# Designing a minibinder for an Armatimonadota nucleotidyltransferase domain

The target is a nucleotidyltransferase domain-containing protein from an Armatimonadota bacterium.

Target sequence: MCDETLQRAKRIITEEVEKAGCRVVKVILFGSRARGDARADSDWDFLVVVDHDIPPAVRREILGETSVHLVRHGIVADILIHSLSVMAAHQDDVGHIAYYALKEGAEV

Starting binder: QKEKKLTRRLLIKAMKQIAKIFADPEGKSSTAEALIKFFKNLSGTSFDDAAARKAFKEVLGVDADQALTKENFAKFLKNVEKLIDILYPDEAQ

A model of the two together, with the target as the first chain:
């Protein structure tokens, strides 16, 4: 069940981001499901790393469309999208959520 | 791909999650129309745009072209079940 849901979520996320013209470099699962302390009803936390910066308005549209598709499959997920350059700039920044995704997350 | 029936519980959770996407737009505010569009897309078929705009005005005090504030998002979260009853009458059970 978790494995099937994870793979379905990853596929939907990747398809929606790439349909928008962006290239997905990796998808990182983080939060309680990556730590192994999730409950059955815990939300999913994903960080999507893309190859170049996305304007905020475009990112918001991608996230909205992706969330709609996920919900239609019964999946509610918090999704962050950051470029390789943003990840490199903030990988040691403890005030940035990407730091925690990299620290405790798992590439899926 | 197998789609799931939209239950009231799933709708509440989804609306709260979608609202988060628009609450912190990195220095740009979304308008109510942009948020209504995403709720329309969630419904899939029979979404009454005029009723949605009216509900946002009556429940939140927000016109469609008005930028959403943190206060309005907090009010949205407090009224999500009422909005579901208006926006998704067939799924509100």
């Amino acid at each position: 069940m978790c494995d099937e849901t994870l793979q379905r979520a990853k596929r939907i996320i990747t398809e929606e981001v790439e349909k928008a013209g962006c290239r997905v470099v990796k998808v990182i699962l983080f939060g309680s499901r990556a730590r192994g302390d999730a409950r059955a009803d815990s939300d999913w936390d994903f960080l999507v790393v893309v190859d170049h910066d996305i304007p905020p308005a475009v990112r918001r549209e991608i996230l909205g469309e992706t969330s709609v598709h996920l919900v239609r499959h019964g999946i509610v997920a918090d999704i962050l999208i950051h470029s390789l350059s943003v990840m490199a700039a903030h990988q040691d920044d403890v005030g940035h959520i990407a730091y925690y995704a990299l620290k405790e997350g798992a590439e899926v | 791909q197998k789609e799931k029936k939209l239950t009231r519980r799933l709708l509440i959770k989804a609306m709260k999650q979608i609202a988060k996407i628009f609450a912190d737009p990195e220095g740009k505010s979304s308008t109510a129309e942009a948020l209504i569009k995403f709720f329309k897309n969630l419904s899939g078929t029979s979404f009454d745009d005029a009723a949605a705009r009216k509900a946002f005005k009556e429940v939140l005090g927000v016109d469609a072209d008005q930028a959403l504030t943190k206060e309005n998002f907090a009010k949205f979260l407090k009224n999500v079940e009422k909005l579901i009853d208006i926006l998704y009458p067939d799924e509100a059970q």

Every structure and every change in binding described here is computed rather than measured.

## The amino-terminal loop and helix 1

What happens when the binder's first loop takes Lys4→Tyr and helix 1 takes Lys13→Ala?

Result: The mutant underperforms the starting design in silico. Tyr4 keeps its backbone hydrogen bond to target Arg72, but Ala13 loses a salt bridge to target Asp43 and a hydrogen bond to the target's Asp41 backbone, the likelier cost. The start remains the template, the best design so far, which changes only when a mutant beats it.

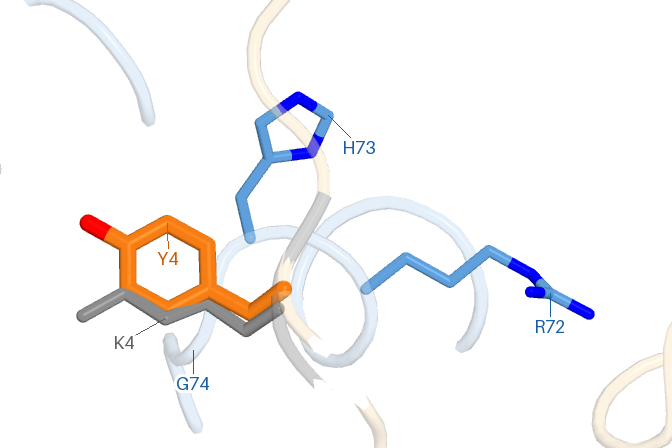
Lys4→Tyr beside target Arg72, His73 and Gly74, with the old side chain gray, the new one orange and target residues blue. Each close-up shows one of several predicted models, with close polar atoms joined by dashes; the text goes by what most predictions agree on, which may be fewer bonds.

What about Gln17→Asn in helix 1, Glu26→Ala in the following loop and Asn41→Lys in helix 2?

Result: Computed binding goes up, and this becomes the template. Gln17 only packed against the target, whereas the shorter Asn17 hydrogen-bonds to its Ser67, Asp78 and Ala77 backbone. Lys41 adds a salt bridge to target Glu65, while Ala26 makes no steady contact. Either polar gain could be responsible.

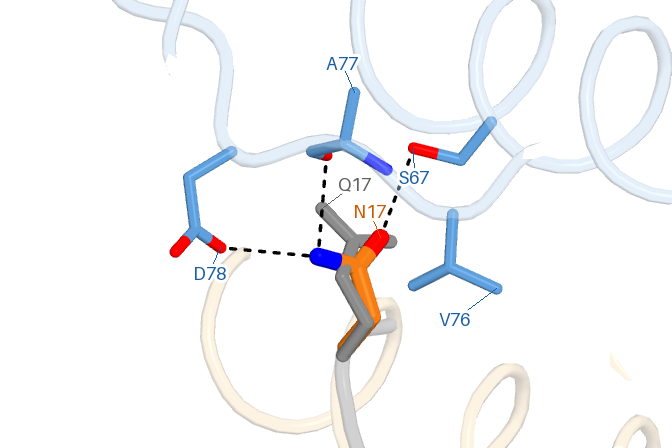
Gln17→Asn with target Ser67, Val76, Ala77 and Asp78.

## Helix 2 and the patch around target Val71

How does helix 2 respond to Phe38→His, Lys41→Tyr and Leu42→Val?

Result: The mutant is expected to be a much weaker binder. Phe38 covered target Glu61, Gly64, Glu65 and Val68; His38 reaches only Gly64. Tyr41 gives up the salt bridge, and the short Val42 only grazes target Val68 and Val71. The blame cannot be divided.

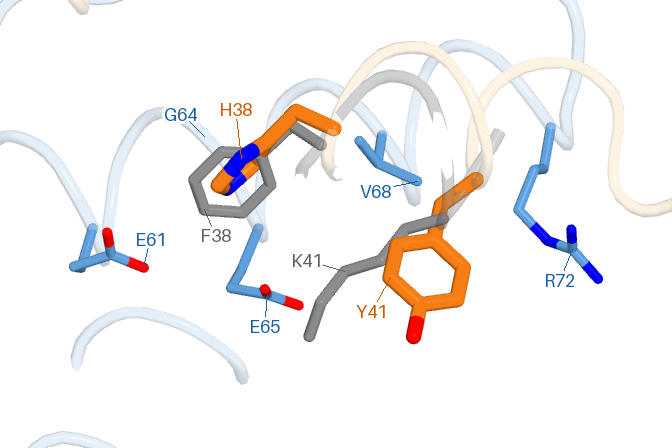
Phe38→His and Lys41→Tyr with target Glu61, Gly64, Glu65, Val68 and Arg72.

Suppose helix 1 takes Leu10→Gln, and the loops Glu3→Lys and Lys28→Arg?

Result: Computed binding goes down. Leu10 lay against target Val71 and Gly74, but polar Gln10 shifts to Val76, probably leaving a hydrophobic patch less covered. Lys3 brings positive charge near target Arg72, and Arg28 loses a backbone hydrogen bond to target Arg60.

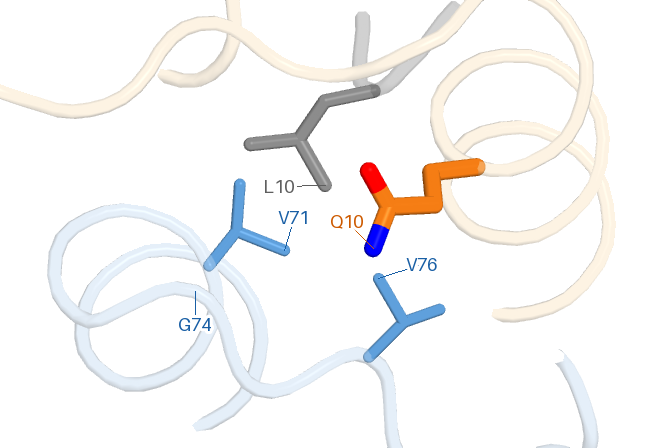
Leu10→Gln with target Val71, Gly74 and Val76.

And Leu10→Ser paired with Lys41→Tyr?

Result: This mutant underperforms badly in silico. No reliable bound arrangement emerges, so its contacts are unknown. Removing both the leucine on target Val71 and the charge facing target Glu65 plausibly weakens two anchors at once.

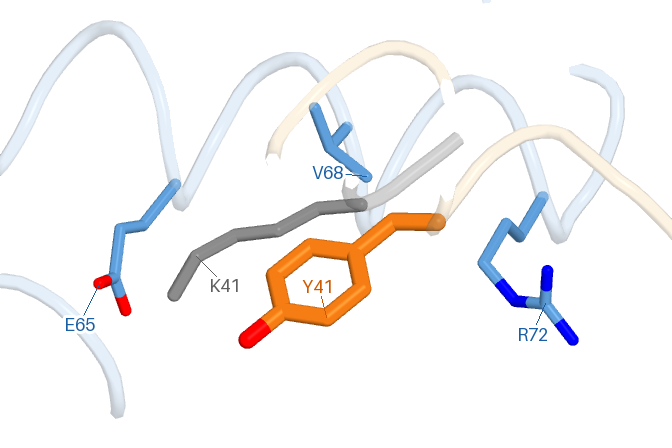
Lys41→Tyr with target Glu65, Val68 and Arg72.

## Around target Arg60 and Arg72

What follows from Gln1→Asn at the terminus and Ile21→Trp in helix 1?

Result: Computed binding falls sharply. Position 1 had hardly any contact to lose. Ile21 rested on target Arg60 and Leu63, whereas Trp21 lies over Leu63, Gly64 and Ser67, and the binder's Phe22 also loses Arg60. The large ring seems to disrupt a close fit.

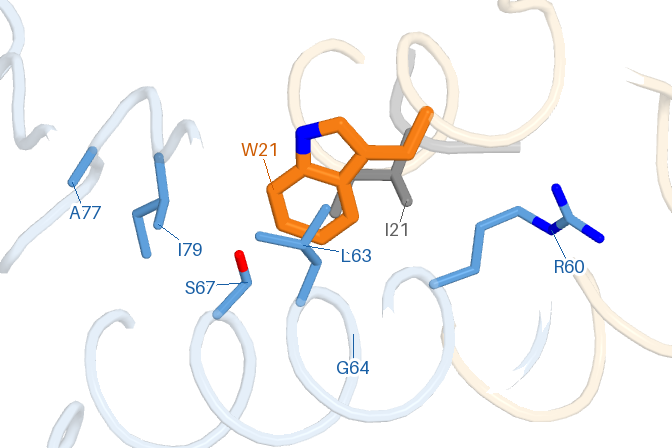
Ile21→Trp with target Arg60, Leu63, Gly64 and Ser67.

Next door, how does Phe22→Trp fare, together with Lys37→Gln in helix 2?

Result: A far weaker binder is expected. Trp22 still leans on target Arg60, but neutral Gln37 loses the salt bridge to target Glu61. Lost charge pairing or extra bulk may matter, though the contacts hardly explain so large a drop.

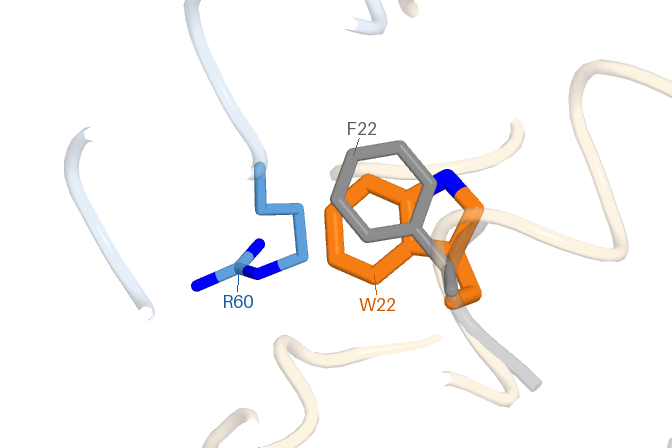
Phe22→Trp with target Arg60.

What do Glu3→Gln and Leu6→Ile do in the first loop?

Result: Computed binding is essentially unchanged, and the template stays. Gln3 still touches target Arg72 and Ile6 still touches target Val71. The backbone hydrogen bond from the binder's Lys4 disappears without evident cost, suggesting a tolerant loop.

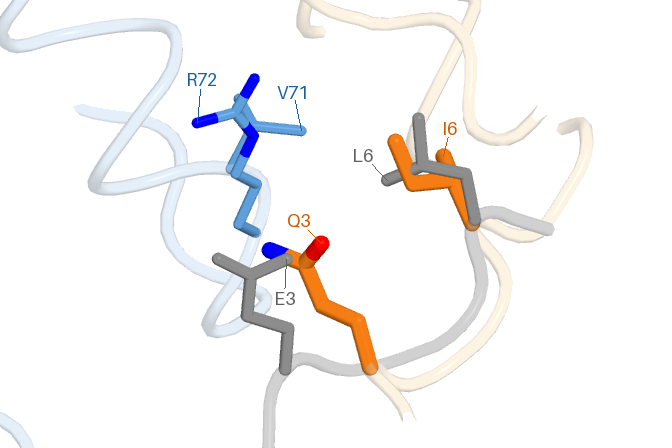
Glu3→Gln and Leu6→Ile with target Val71 and Arg72.

## Helix 1 and the loop beyond it

What if helix 1 carries two rings, Lys13→Tyr and Asn17→His?

Result: The mutant underperforms in silico. Tyr13 keeps target Val76 but forms no salt bridge with Asp43. Of the asparagine's three hydrogen bonds, His17 retains only that to target Ser67. Rings apparently suit this polar patch less well.

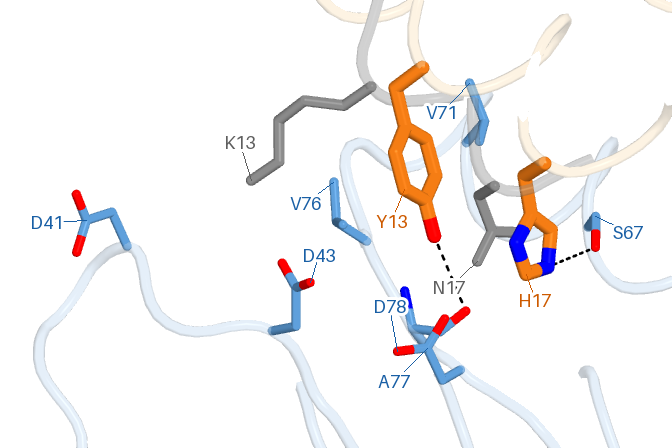
Asn17→His and Lys13→Tyr with target Asp43, Ser67, Val76, Ala77 and Asp78.

Consider Leu10→Arg and Phe22→Leu, with Ser30→Thr in the loop: which way does the prediction move?

Result: Computed binding drops steeply. The complex cannot be modelled with confidence. A charge against hydrophobic target Val71 is one suspect, and removing the ring beside target Arg60 is another.

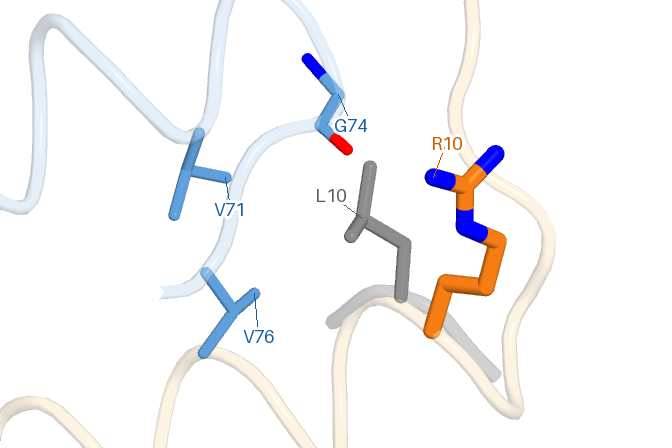
Leu10→Arg with target Val71, Gly74 and Val76, the mutant laid onto the template's pose.

How about Gln1→Thr, Asn17→Leu and Ile21→Ser?

Result: This is expected to be a much weaker binder. Thr1 stays marginal. Leu17 touches target Val76 and Asp78, but its side chain cannot hydrogen-bond, and little Ser21 keeps target Leu63 while losing Arg60. Each site probably needs the chemistry it had.

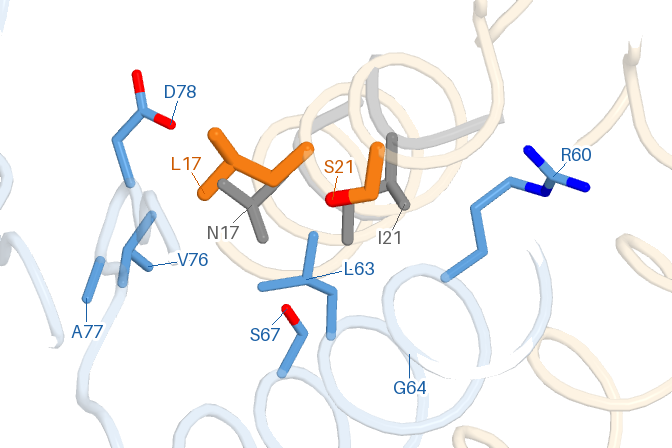
Asn17→Leu and Ile21→Ser with target Arg60, Leu63, Ser67, Val76 and Asp78.

What comes of two amides, Leu10→Asn and Lys13→Gln?

Result: The mutant underperforms by a wide margin in silico. Asn10 leaves target Val71 for Val76, and Gln13 replaces the salt bridge to target Asp43 with a hydrogen bond. The binder's Asn17 also loses its bonds to target Ser67 and Asp78, so the disturbance seems to spread along the helix.

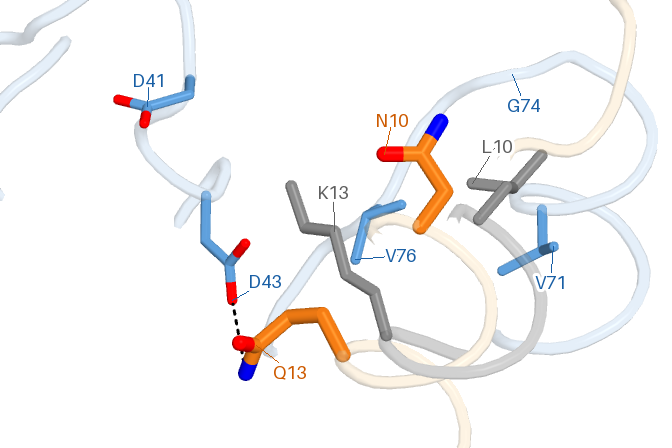
Lys13→Gln and Leu10→Asn with target Asp41, Asp43, Val71, Gly74 and Val76.

In the loop after helix 1, what do Pro25→Tyr and Ala26→Pro bring?

Result: Computed binding rises, giving a new template. Neither old residue held the target steadily. Tyr25 now lies against target Pro56, Arg59, Arg60 and Leu63, where a ring can cover both hydrophobic side chains and arginine stems. Pro26 makes no steady contact but may help shape the loop.

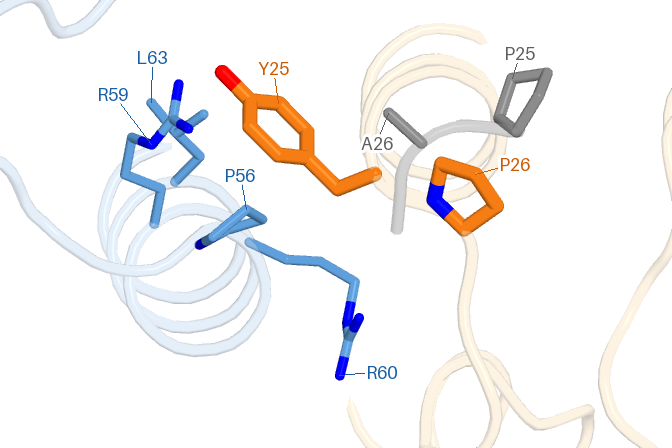
Pro25→Tyr and Ala26→Pro with target Pro56, Arg59, Arg60 and Leu63, the old binder laid onto the new pose.

Where do the conservative mutations Ile21→Val and Lys41→Arg lead?

Result: A far weaker binder is expected. The modelled placement is too uncertain to show contacts. Valine may underfill the space by target Leu63, or arginine may fit poorly at target Glu65 despite keeping the charge.

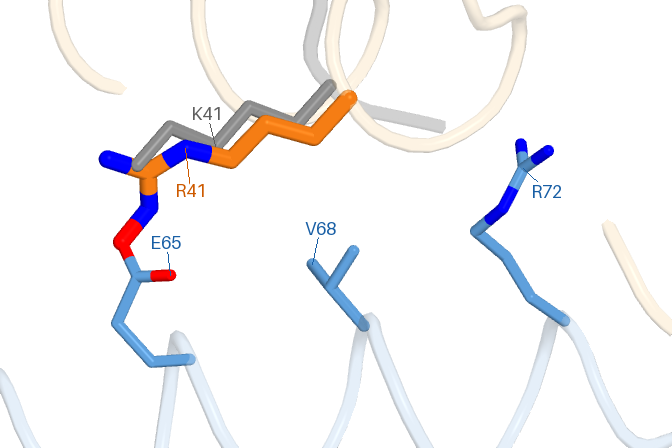
Lys41→Arg with target Glu65, Val68 and Arg72.

What if helix 1 gains two acids, Asn17→Asp and Ile21→Glu?

Result: Computed binding goes far down. Asp17 loses the hydrogen bonds and sits near target Asp78, which probably repels it. Glu21 gains a salt bridge to target Arg59 but puts charge against Leu63, and the binder's Lys13 abandons target Asp43 for Asp78.

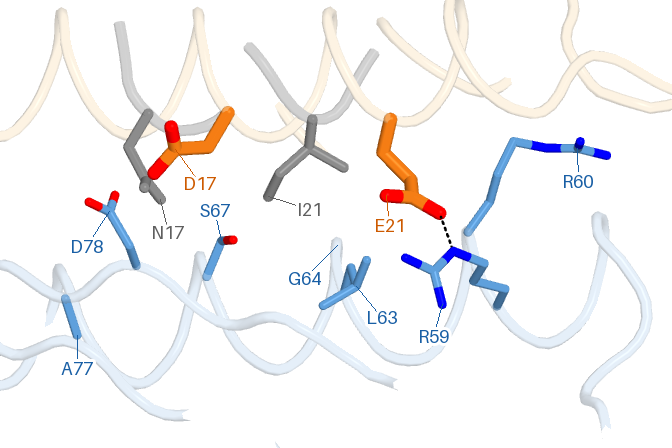
Ile21→Glu and Asn17→Asp with target Arg59, Arg60, Leu63, Ser67 and Asp78.

## Helix 2 and the binder's loops

How does Phe38→His fare alongside Lys4→Ile in the first loop?

Result: The mutant outperforms the template in silico and replaces it. Lys4 had drifted out of contact; Ile4 restores the backbone hydrogen bond to target Arg72 and touches His73 and Gly74. His38 covers less than phenylalanine but hydrogen-bonds to target Glu65. The binder's Leu42 and Ser43 also gain backbone bonds to target Arg72. Either mutation may contribute, and the earlier His38 mutant may have suffered from its changes at 41 and 42.

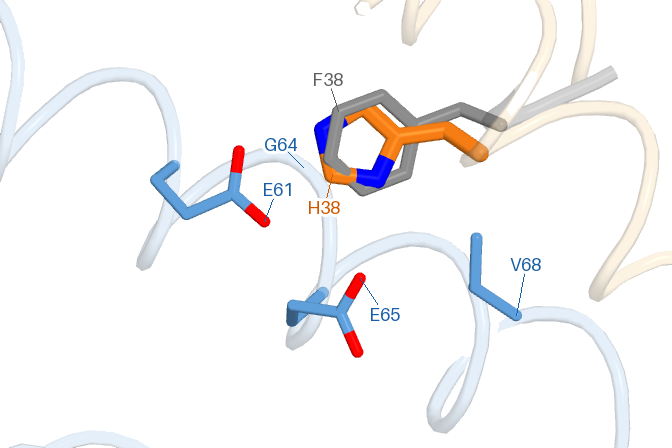
Phe38→His with target Glu61, Gly64, Glu65 and Val68.

What is the effect of two loop mutations, Ser30→Ala and Asp63→Glu?

Result: Computed binding holds about level, so the template stays. Ala30 trades a hydrogen bond to target Arg60 for simple packing, and the binder's position 63 makes no steady contact either way. The hydroxyl looks dispensable.

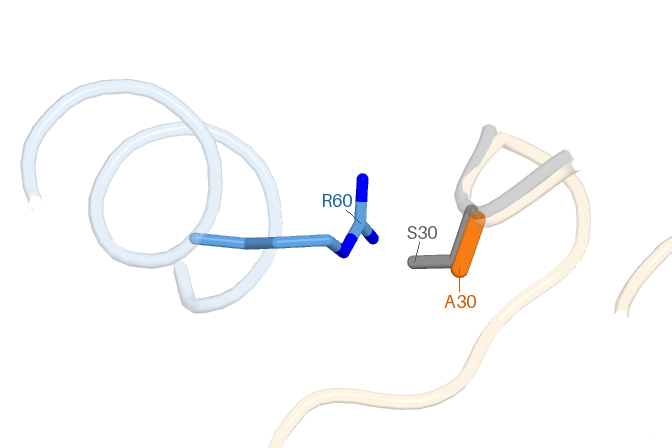
Ser30→Ala with target Arg60.

At the end of helix 2, what about Leu42→Phe and Ser43→Asn?

Result: The mutant underperforms heavily in silico. Phe42 still meets target Val68 and Val71, but both positions lose their backbone hydrogen bonds to target Arg72. The larger side chains may displace this turn.

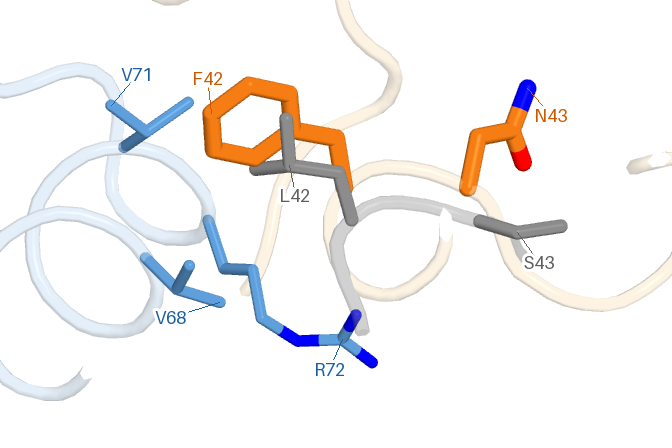
Leu42→Phe and Ser43→Asn with target Val68, Val71 and Arg72.

What happens with Asn17→Gln, plus Asp49→Glu in helix 3 and Glu91→Asp in the tail?

Result: A much weaker binder is expected. Gln17 keeps hydrogen bonds to target Ala77 and Asp78 but loses Ser67 and Val76. Positions 49 and 91 make no steady target contact, so the longer amide is the likeliest cause.

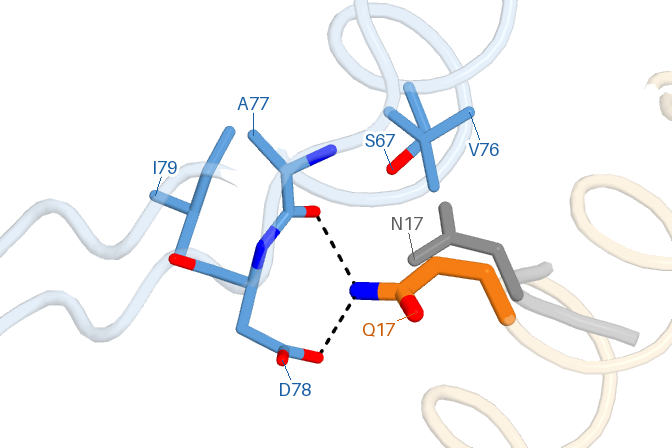
Asn17→Gln with target Ser67, Val76, Ala77 and Asp78.

## What the target wants

The best design is the Lys4→Ile, Phe38→His mutant, which also carries Asn17, Tyr25, Pro26 and Lys41. It far outperforms the start in silico, with a confidently modelled interface.

Final binder: QKEIKLTRRLLIKAMKNIAKIFADYPGKSSTAEALIKHFKKLSGTSFDDAAARKAFKEVLGVDADQALTKENFAKFLKNVEKLIDILYPDEAQ

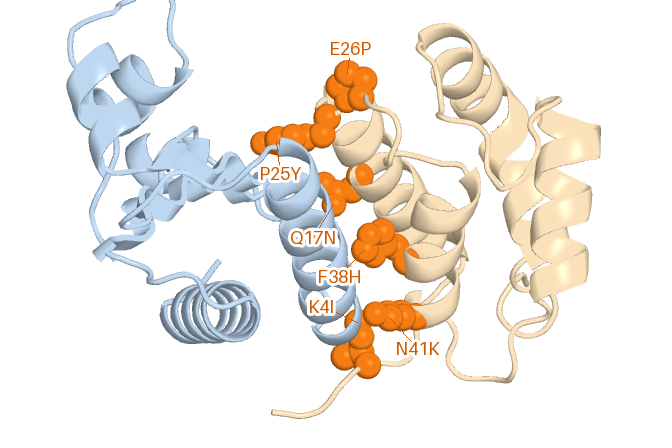
The final complex, with the target pale blue, the binder pale orange and side chains that differ from the start as orange spheres.

Although mutations always came in groups, the predictions favor a consistent pattern. They favor leucines at binder positions 10 and 42 over target Val71, and Ile21, Phe22 and Tyr25 around the target's Arg60 and Leu63. Between these patches they favor Asn17, a short neutral amide joining target Ser67, Ala77 and Asp78. Lysines at binder positions 13 and 41 pair with target Asp43 and Glu65, while the binder's His38 offers Glu65 a hydrogen bond and its backbone at 4, 42 and 43 holds target Arg72.

Binder positions 3, 6 and 30 appear to tolerate mild changes. The predictions disfavor polar residues at 10, resizing 21 or 42, replacing either paired lysine, and an acid or a larger side chain at 17.